The target was an HPt domain-containing protein from Lachnospiraceae, possibly one domain of the full protein: MSMVDELKELGANVDEAMQRFMNNAALYEKMLKKLPNMMKGKQVMEAIETGNIDGAIEIAHTLKGVLGNLSITPLYEAYTDIVALLRQNDMEKAKSILENSFPVEEKVAACIEKYQ

The starting design was a 91-residue minibinder: DEDEDEDEDARIIQQLLNAYFFGRDGSDFIRFLEESGSPKARRYLRLARAILRDYRDNGRLSARGRRDYEELRELAADVIEEYFDHLASRR

Predicted complex (target, then binder):
């Protein structure tokens, strides 16, 4: 089983990614390997809890972009909602979604790190 | 006159449209290509536009259009990495 096959089981839309990466699986895998160092969900939570909401939005928006480009659909959808809720000042709902996303973030990062 | 050739051209165009817009962040990727100053990003954008015009004008890809697509694919690794570096640098 490959890294990409495992990520598909975790919700990655690999067919979408292959179209975006022009069927270059090696390129997709190379970019996936950057994700664990960019996975900053805990930093988003910390920024919210210390009142740095602009900082939280900046981090979450970057993660949304990266996750979307890598087709990690469940996390992309979570961060889309988190960014929108932070911009509406709904910190409690944003924190709830963020907290519920941590297990998936950990599984995705652990999967990729196994193949480093 | 081959269904196989037309199917392949359509598949190339669909892949190019997904790459040109780069999925869910399409407008951001195009803006990056236009504004980065990178020679590879500028070439990538020019090739993408030329290929799309070729298909639009002819209903299929010419031999030049297919060669342009192969060059675009060769550039893609560096250009996509430049884009991810750009995303990582945002605050």
């Amino acid at each position: 089983m490959s890294m990409v096959d495992e990520l598909k089981e975790l919700g990655a839309n690999v067919d979408e990614a292959m179209q975006r990466f022009m069927n270059n699986a090696a390129l997709y895998e190379k970019m996936l390997k950057k994700l664990p160092n960019m996975m900053k969900g805990k930093q988003v939570m910390e920024a919210i809890e210390t009142g740095n909401i602009d900082g939280a939005i900046e981090i979450a928006h970057t993660l949304k972009g990266v996750l979307g480009n890598l087709s990690i659909t469940p996390l992309y959808e979570a961060y889309t909602d988190i960014v929108a809720l932070l911009r509406q000042n709904d910190m409690e709902k944003a924190k709830s979604i963020l907290e519920n996303s941590f297990p998936v973030e950990e599984k995705v990062a652990a999967c990729i790190e196994k193949y480093q | 006159d081959e269904d196989e050739d037309e199917d392949e051209d359509a598949r190339i165009i669909q892949q190019l449209l997904n790459a040109y817009f780069f999925g869910r962040d399409g407008s951001d990727f195009i803006r990056f290509l236009e504004e980065s100053g990178s020679p590879k990003a500028r070439r990538y954008l020019r090739l993408a536009r030329a290929i799309l015009r070729d298909y639009r004008d002819n209903g299929r890809l010419s031999a030049r259009g297919r060669r342009d697509y192969e060059e675009l694919r060769e550039l893609a690794a560096d250009v996509i990495e430049e884009y991810f570096d750009h995303l990582a640098s945002r605050r």

The site was a largely helical surface of the target, with hydrophobic residues such as F21, M22, L27, M31, V66 and L70 among polar ones such as Q19, R20, K30, K34 and N69. The binder met it with helix 1, the following loop and helix 4. All structures and effects on binding here were computed, with each outcome reflecting a prediction model's view of the interface rather than a measurement. Each mutant was built on the running best, initially the starting design, and compared with it.

The first change was F84Q, in helix 4, where the phenylalanine lay against the target's M31, N69 and L70. Predicted binding became much weaker, and the change was dropped. The model could no longer place the binder with confidence. A polar amide was probably a poor substitute for a large ring on this mostly hydrophobic patch.

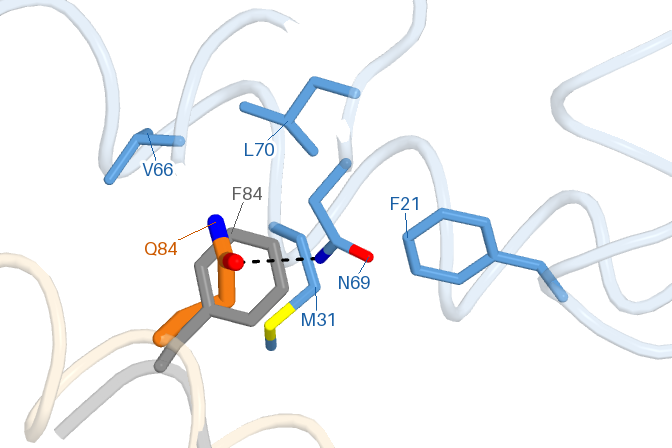
F84Q beside target F21, M31, V66, N69 and L70, with the old side chain gray, the new one orange and target residues blue. These views use one predicted model apiece and draw its polar contacts as dashes; some don't hold up in repeat predictions, and the text doesn't count them.

L87F enlarged a helix 4 leucine that rested on the target's V66. The modelled interaction stayed about the same, so leucine remained. The ring reached target T62 and G65 as well as V66, but touching more surface brought no evident benefit.

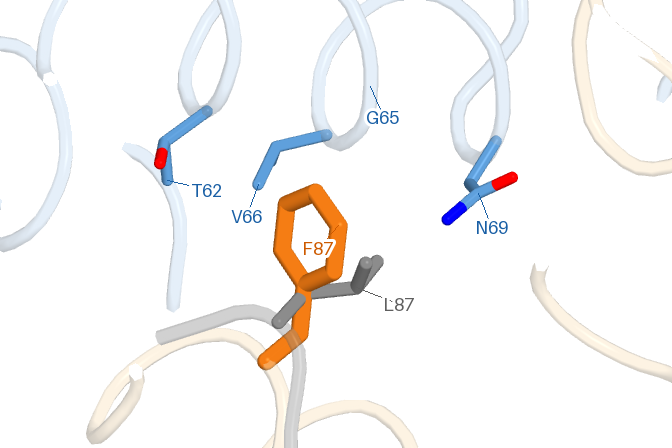
L87F with target T62, G65, V66 and N69.

L87A trimmed that same leucine, the partner of target V66, to a methyl group. Predicted binding hardly moved, and the change was not kept. Alanine only grazed target M38, T62 and V66, while the binder's A19 lost target M22 and its F84 lost target N69. Position 87 apparently contributed little.

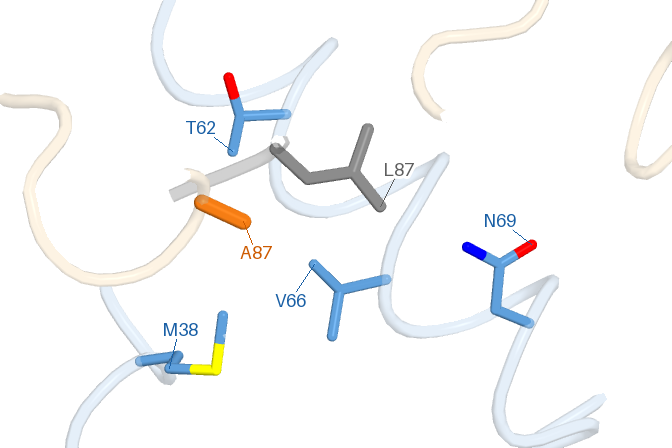
L87A with target M38, T62, V66 and N69.

D25Q replaced a loop aspartate that had no consistent contact with the target. The modelled interaction was essentially unchanged, and the running best stood. The longer, neutral glutamine reached target G68, a contact that seemed to count for little.

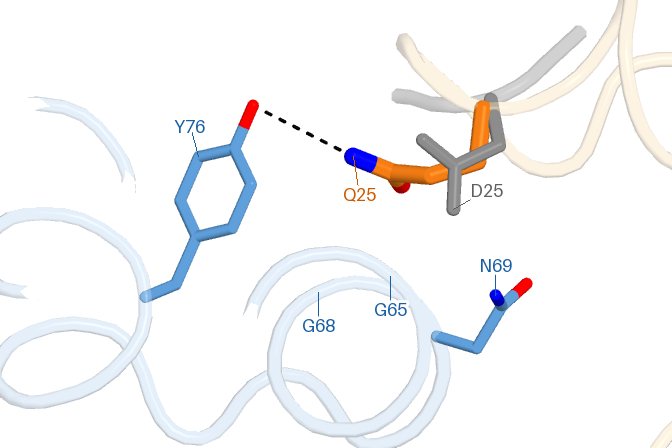
D25Q with target G65, G68, N69 and Y76.

In helix 1, N18A shortened an asparagine that leaned on the target's Q19. Predicted binding was much stronger, and this mutant became the running best. Alanine still touched Q19. The binder's Q15 now also lay against Q19 and hydrogen-bonded to target N23, and the binder's Y69 met target M22. The smaller side chain may have let the helix settle closer, and alanine also favors a helix more than asparagine does.

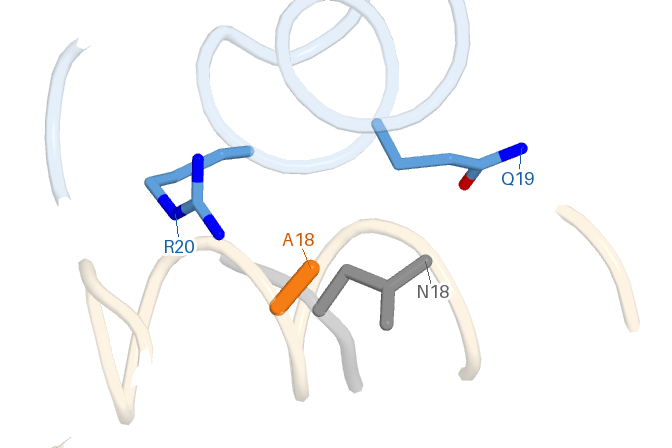
N18A with target Q19 and R20.

L72V put a shorter, branched side chain in place of a helix 4 leucine touching the target's M22. The modelled interaction got stronger, and the change was carried forward alongside N18A. Valine kept the M22 contact, while the binder's E81 lost one with target M31. The contacts did not explain the gain, though valine may have left the methionine more room.

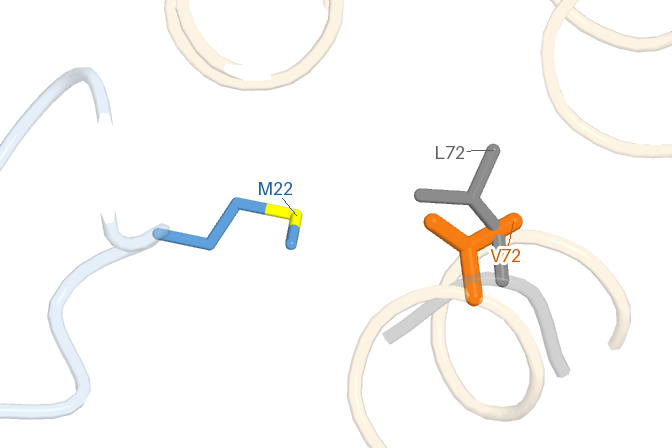
L72V with target M22.

F22L exchanged a ring for an aliphatic side chain in the binder's loop, where phenylalanine sat against target R20, F21 and N69. Predicted binding was far weaker, so the mutant was discarded. Leucine merely brushed R20, although the binder's E81 regained target M31. Hydrophobicity alone seemed insufficient, and the ring's flat shape probably mattered.

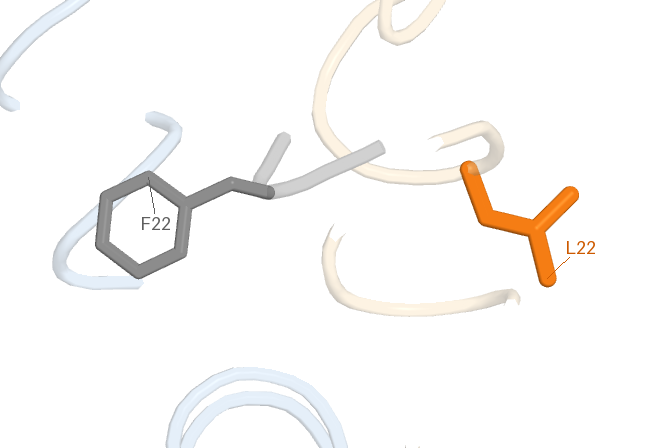
F22L with the old binder laid onto the new pose, and no target residue close enough to draw.

A19P introduced proline into helix 1, at an alanine that touched the target's M22. The modelled interaction weakened sharply, and alanine stayed. Proline only skimmed target R20. The binder's Q15 lost target Q19 and N23, and its F22 lost target F21, while its R24 and E81 picked up target G68 and M31. Proline is bulkier than alanine and lacks a backbone NH, so it may have crowded the site and distorted the helix.

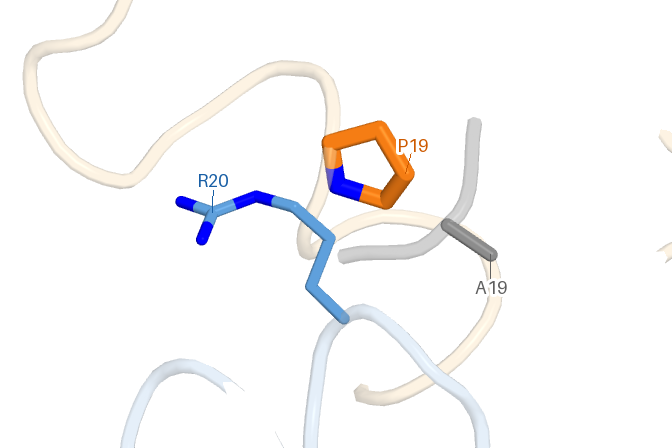
A19P with target R20, the old binder laid onto the new pose.

R24P placed proline in the loop. The binder's arginine had formed a salt bridge with target E16, hydrogen-bonded to T73 and rested on Y76, while lying near the like charge of R20. Predicted binding was stronger, and R24P joined N18A and L72V in the running best. Proline gave up the polar bonds and nestled against target G68 and Y76. Relief from repulsion, a stiffer loop, or both may have outweighed the lost salt bridge.

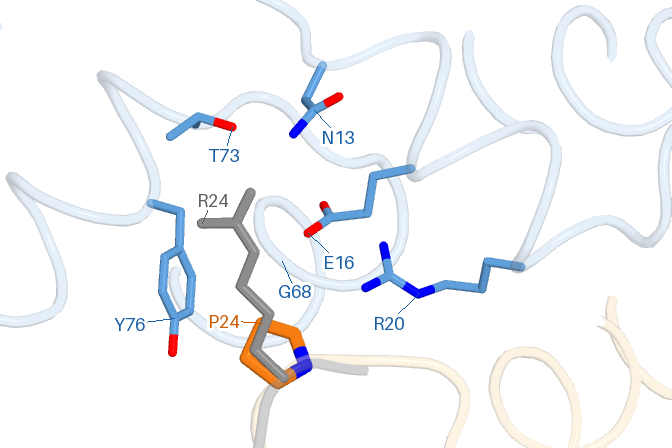
R24P with target N13, E16, R20, G68, T73 and Y76.

I80V removed a carbon from a helix 4 isoleucine that contacted the target's F21 and M31. There was no real difference in predicted binding, and isoleucine was retained. Valine held M31 and traded F21 for target L27, which the binder's A77 stopped touching. This patch seemed to accept either branched hydrophobic residue.

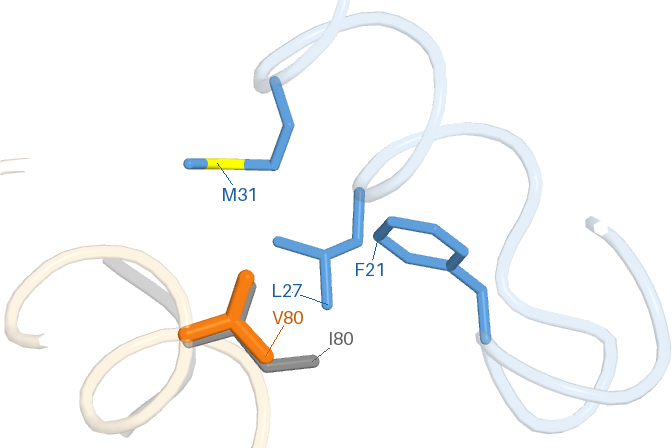
I80V with target F21, L27 and M31.

F22W enlarged the binder's loop phenylalanine, which lay against target R20, F21 and N69 and now also made a backbone hydrogen bond to N69. The modelled interaction got much weaker, and the change was set aside. Tryptophan touched the same residues, but hydrogen-bonded to the backbone of R20 in place of the bond to N69. The binder's E81 also met target M31. These contacts hardly explained so large a loss, though the bigger ring may have fitted poorly where phenylalanine was snug.

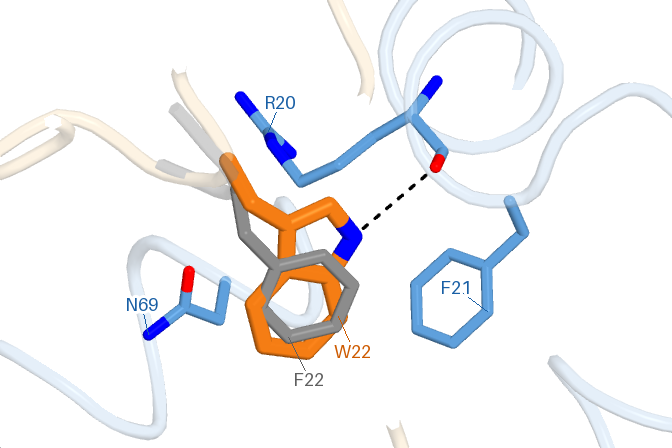
F22W with target R20, F21 and N69.

F22K put a flexible, positive side chain where that phenylalanine met target R20, F21 and N69. Predicted binding fell steeply, so phenylalanine stayed. Lysine found no steady partner. The binder's Q15 lost target Q19 and N23, and its R73 lost target M22. A positive charge near target R20 may have hurt, but together with leucine and tryptophan, the result suggested a need for phenylalanine's particular size and shape.

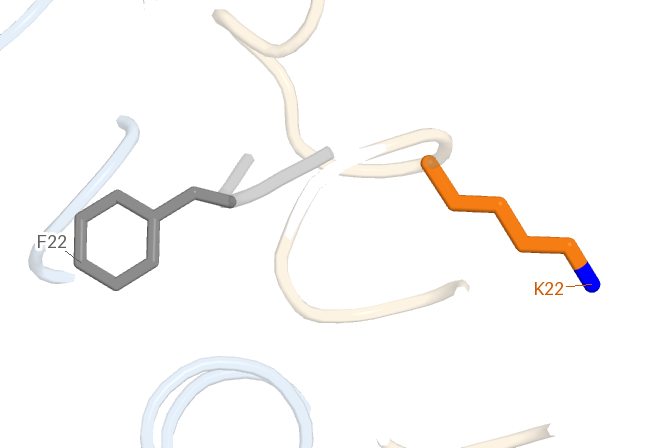
F22K with the old binder laid onto the new pose, and no target residue near enough to show.

E81K reversed the charge of a helix 4 glutamate that formed salt bridges with the target's K30 and K34 and lay along K34. The modelled interaction was weaker, and the mutant was dropped. Lysine made only glancing contact with target M31 and K34, and the binder's A77 lost target L27. Attraction to the target's lysines had probably turned into repulsion.

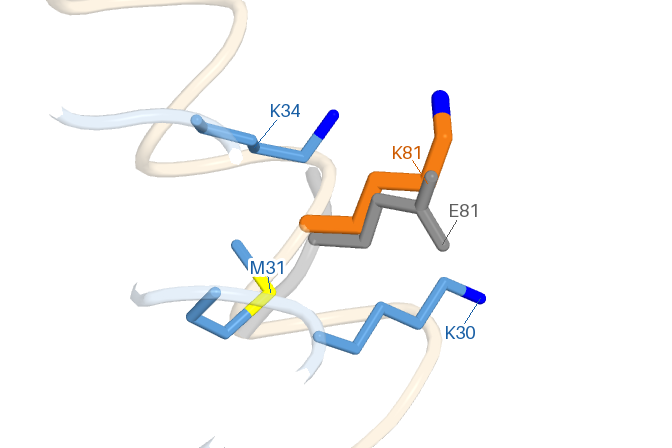
E81K with target K30, M31 and K34.

L87R brought a positive charge to the binder leucine beside target V66. Predicted binding held roughly level, leaving the running best as it was. Arginine rested on target G65, the binder's R91 reached target E58, and its F84 lost target K34. With large, small and charged replacements all tolerated, position 87 looked peripheral.

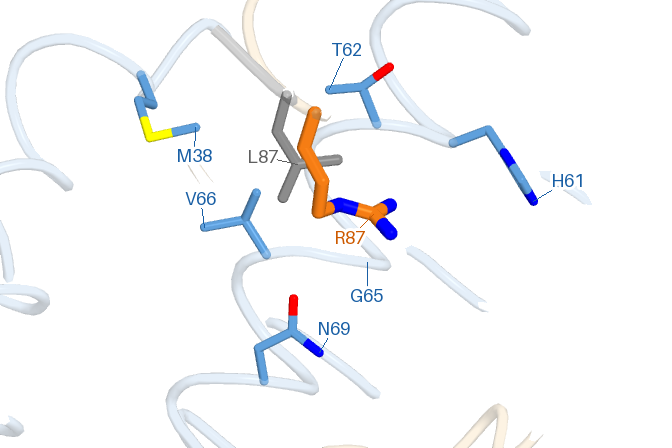
L87R with target M38, H61, T62, G65, V66 and N69.

E81D shortened the binder glutamate that paired with target K30 and K34. This left the modelled interaction much as before, and glutamate was kept. Aspartate preserved both salt bridges, although it no longer lay along K34 and the binder's L87 lost target V66. Set beside E81K, this suggested that charge mattered more than length.

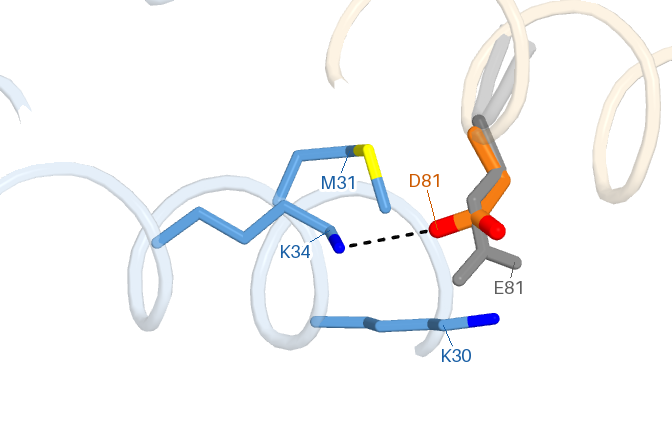
E81D with target K30, M31 and K34.

A19V added two methyl groups to the helix 1 alanine facing target M22. Predicted binding was much weaker, and the change was not adopted. Valine still touched M22, but the binder's Q15 lost target Q19, its F22 lost the backbone bond to target N69, and its F84 lost target K34. In helix 4, E81 and A88 gained target M31 and M38, and D85 formed a salt bridge with target K34. Like proline, valine is larger than alanine and less suited to a helix, and it may have nudged the binder out of position.

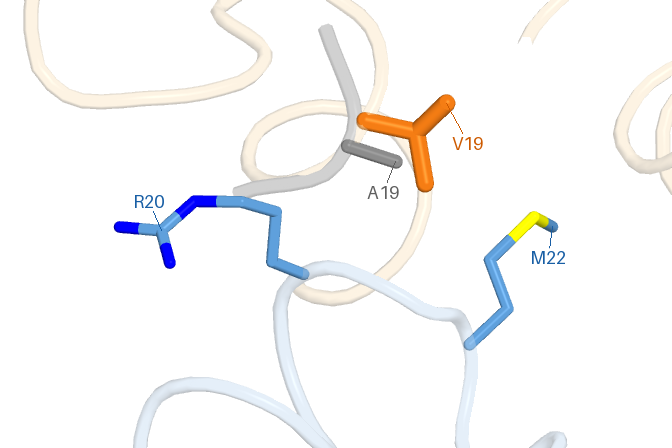
A19V with target R20 and M22.

Y69F removed the hydroxyl from a helix 4 tyrosine that rested on the target's M22. The modelled interaction got weaker, so tyrosine remained. The ring still met M22, but the binder's Q15 and F22 lost their hydrogen bonds to target N23 and N69, and its A77 lost target L27. The hydroxyl had shown no bond to the target, so any role it played was probably indirect.

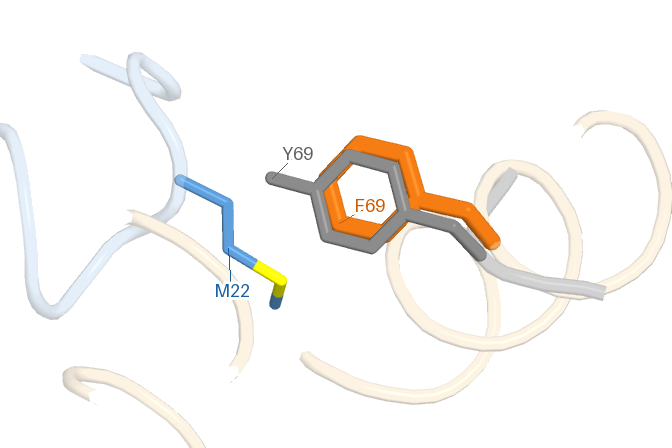
Y69F with target M22.

A77T gave a larger, hydroxyl-bearing side chain to a helix 4 alanine touching the target's L27. Predicted binding was about the same, and the change was not taken up. Threonine kept the L27 contact, suggesting some spare room here but nothing gained by filling it.

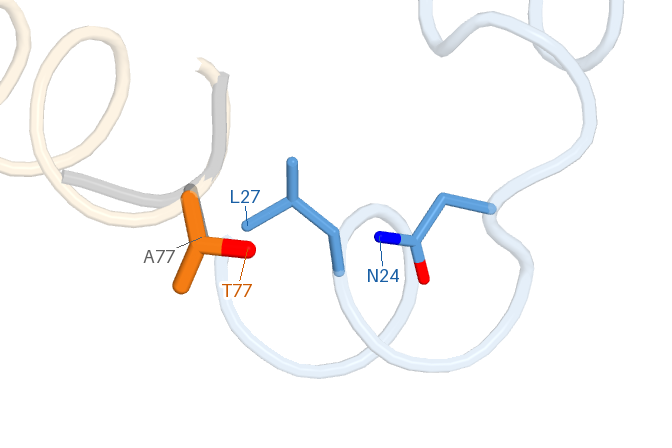
A77T with target N24 and L27.

The best design overall carried N18A, L72V and R24P. Its interface was modelled with confidence, and its predicted binding was much stronger than that of the start.

Its sequence was: DEDEDEDEDARIIQQLLAAYFFGPDGSDFIRFLEESGSPKARRYLRLARAILRDYRDNGRLSARGRRDYEEVRELAADVIEEYFDHLASRR

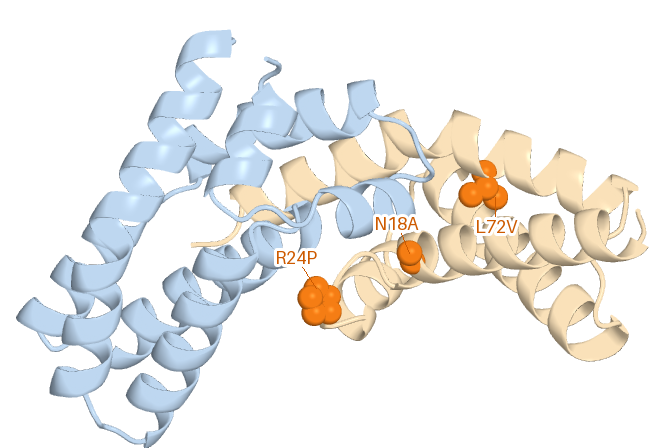
The whole final complex, with the target pale blue, the binder pale orange and side chains differing from the start as orange spheres.

For this target, the predictions favored two phenylalanine anchors: binder F22 against target R20, F21 and N69, and binder F84 against target M31, K34, N69 and L70. They favored alanine at binder positions 18 and 19, allowing a close approach to target Q19 and M22, with the binder's Y69 and V72 also flanking that methionine. Proline suited loop position 24, beside target G68 and Y76, and either acidic residue suited position 81, opposite target K30 and K34. Binder positions 25, 77 and 80 tolerated the modest changes tried, and 87 tolerated very different ones.

The predictions argued against leucine, tryptophan or lysine at binder position 22, glutamine at 84, valine or proline at 19, a positive charge at 81, and removing the hydroxyl at 69. Throughout, close fit and complementary charge appeared to matter more than simply adding contacts.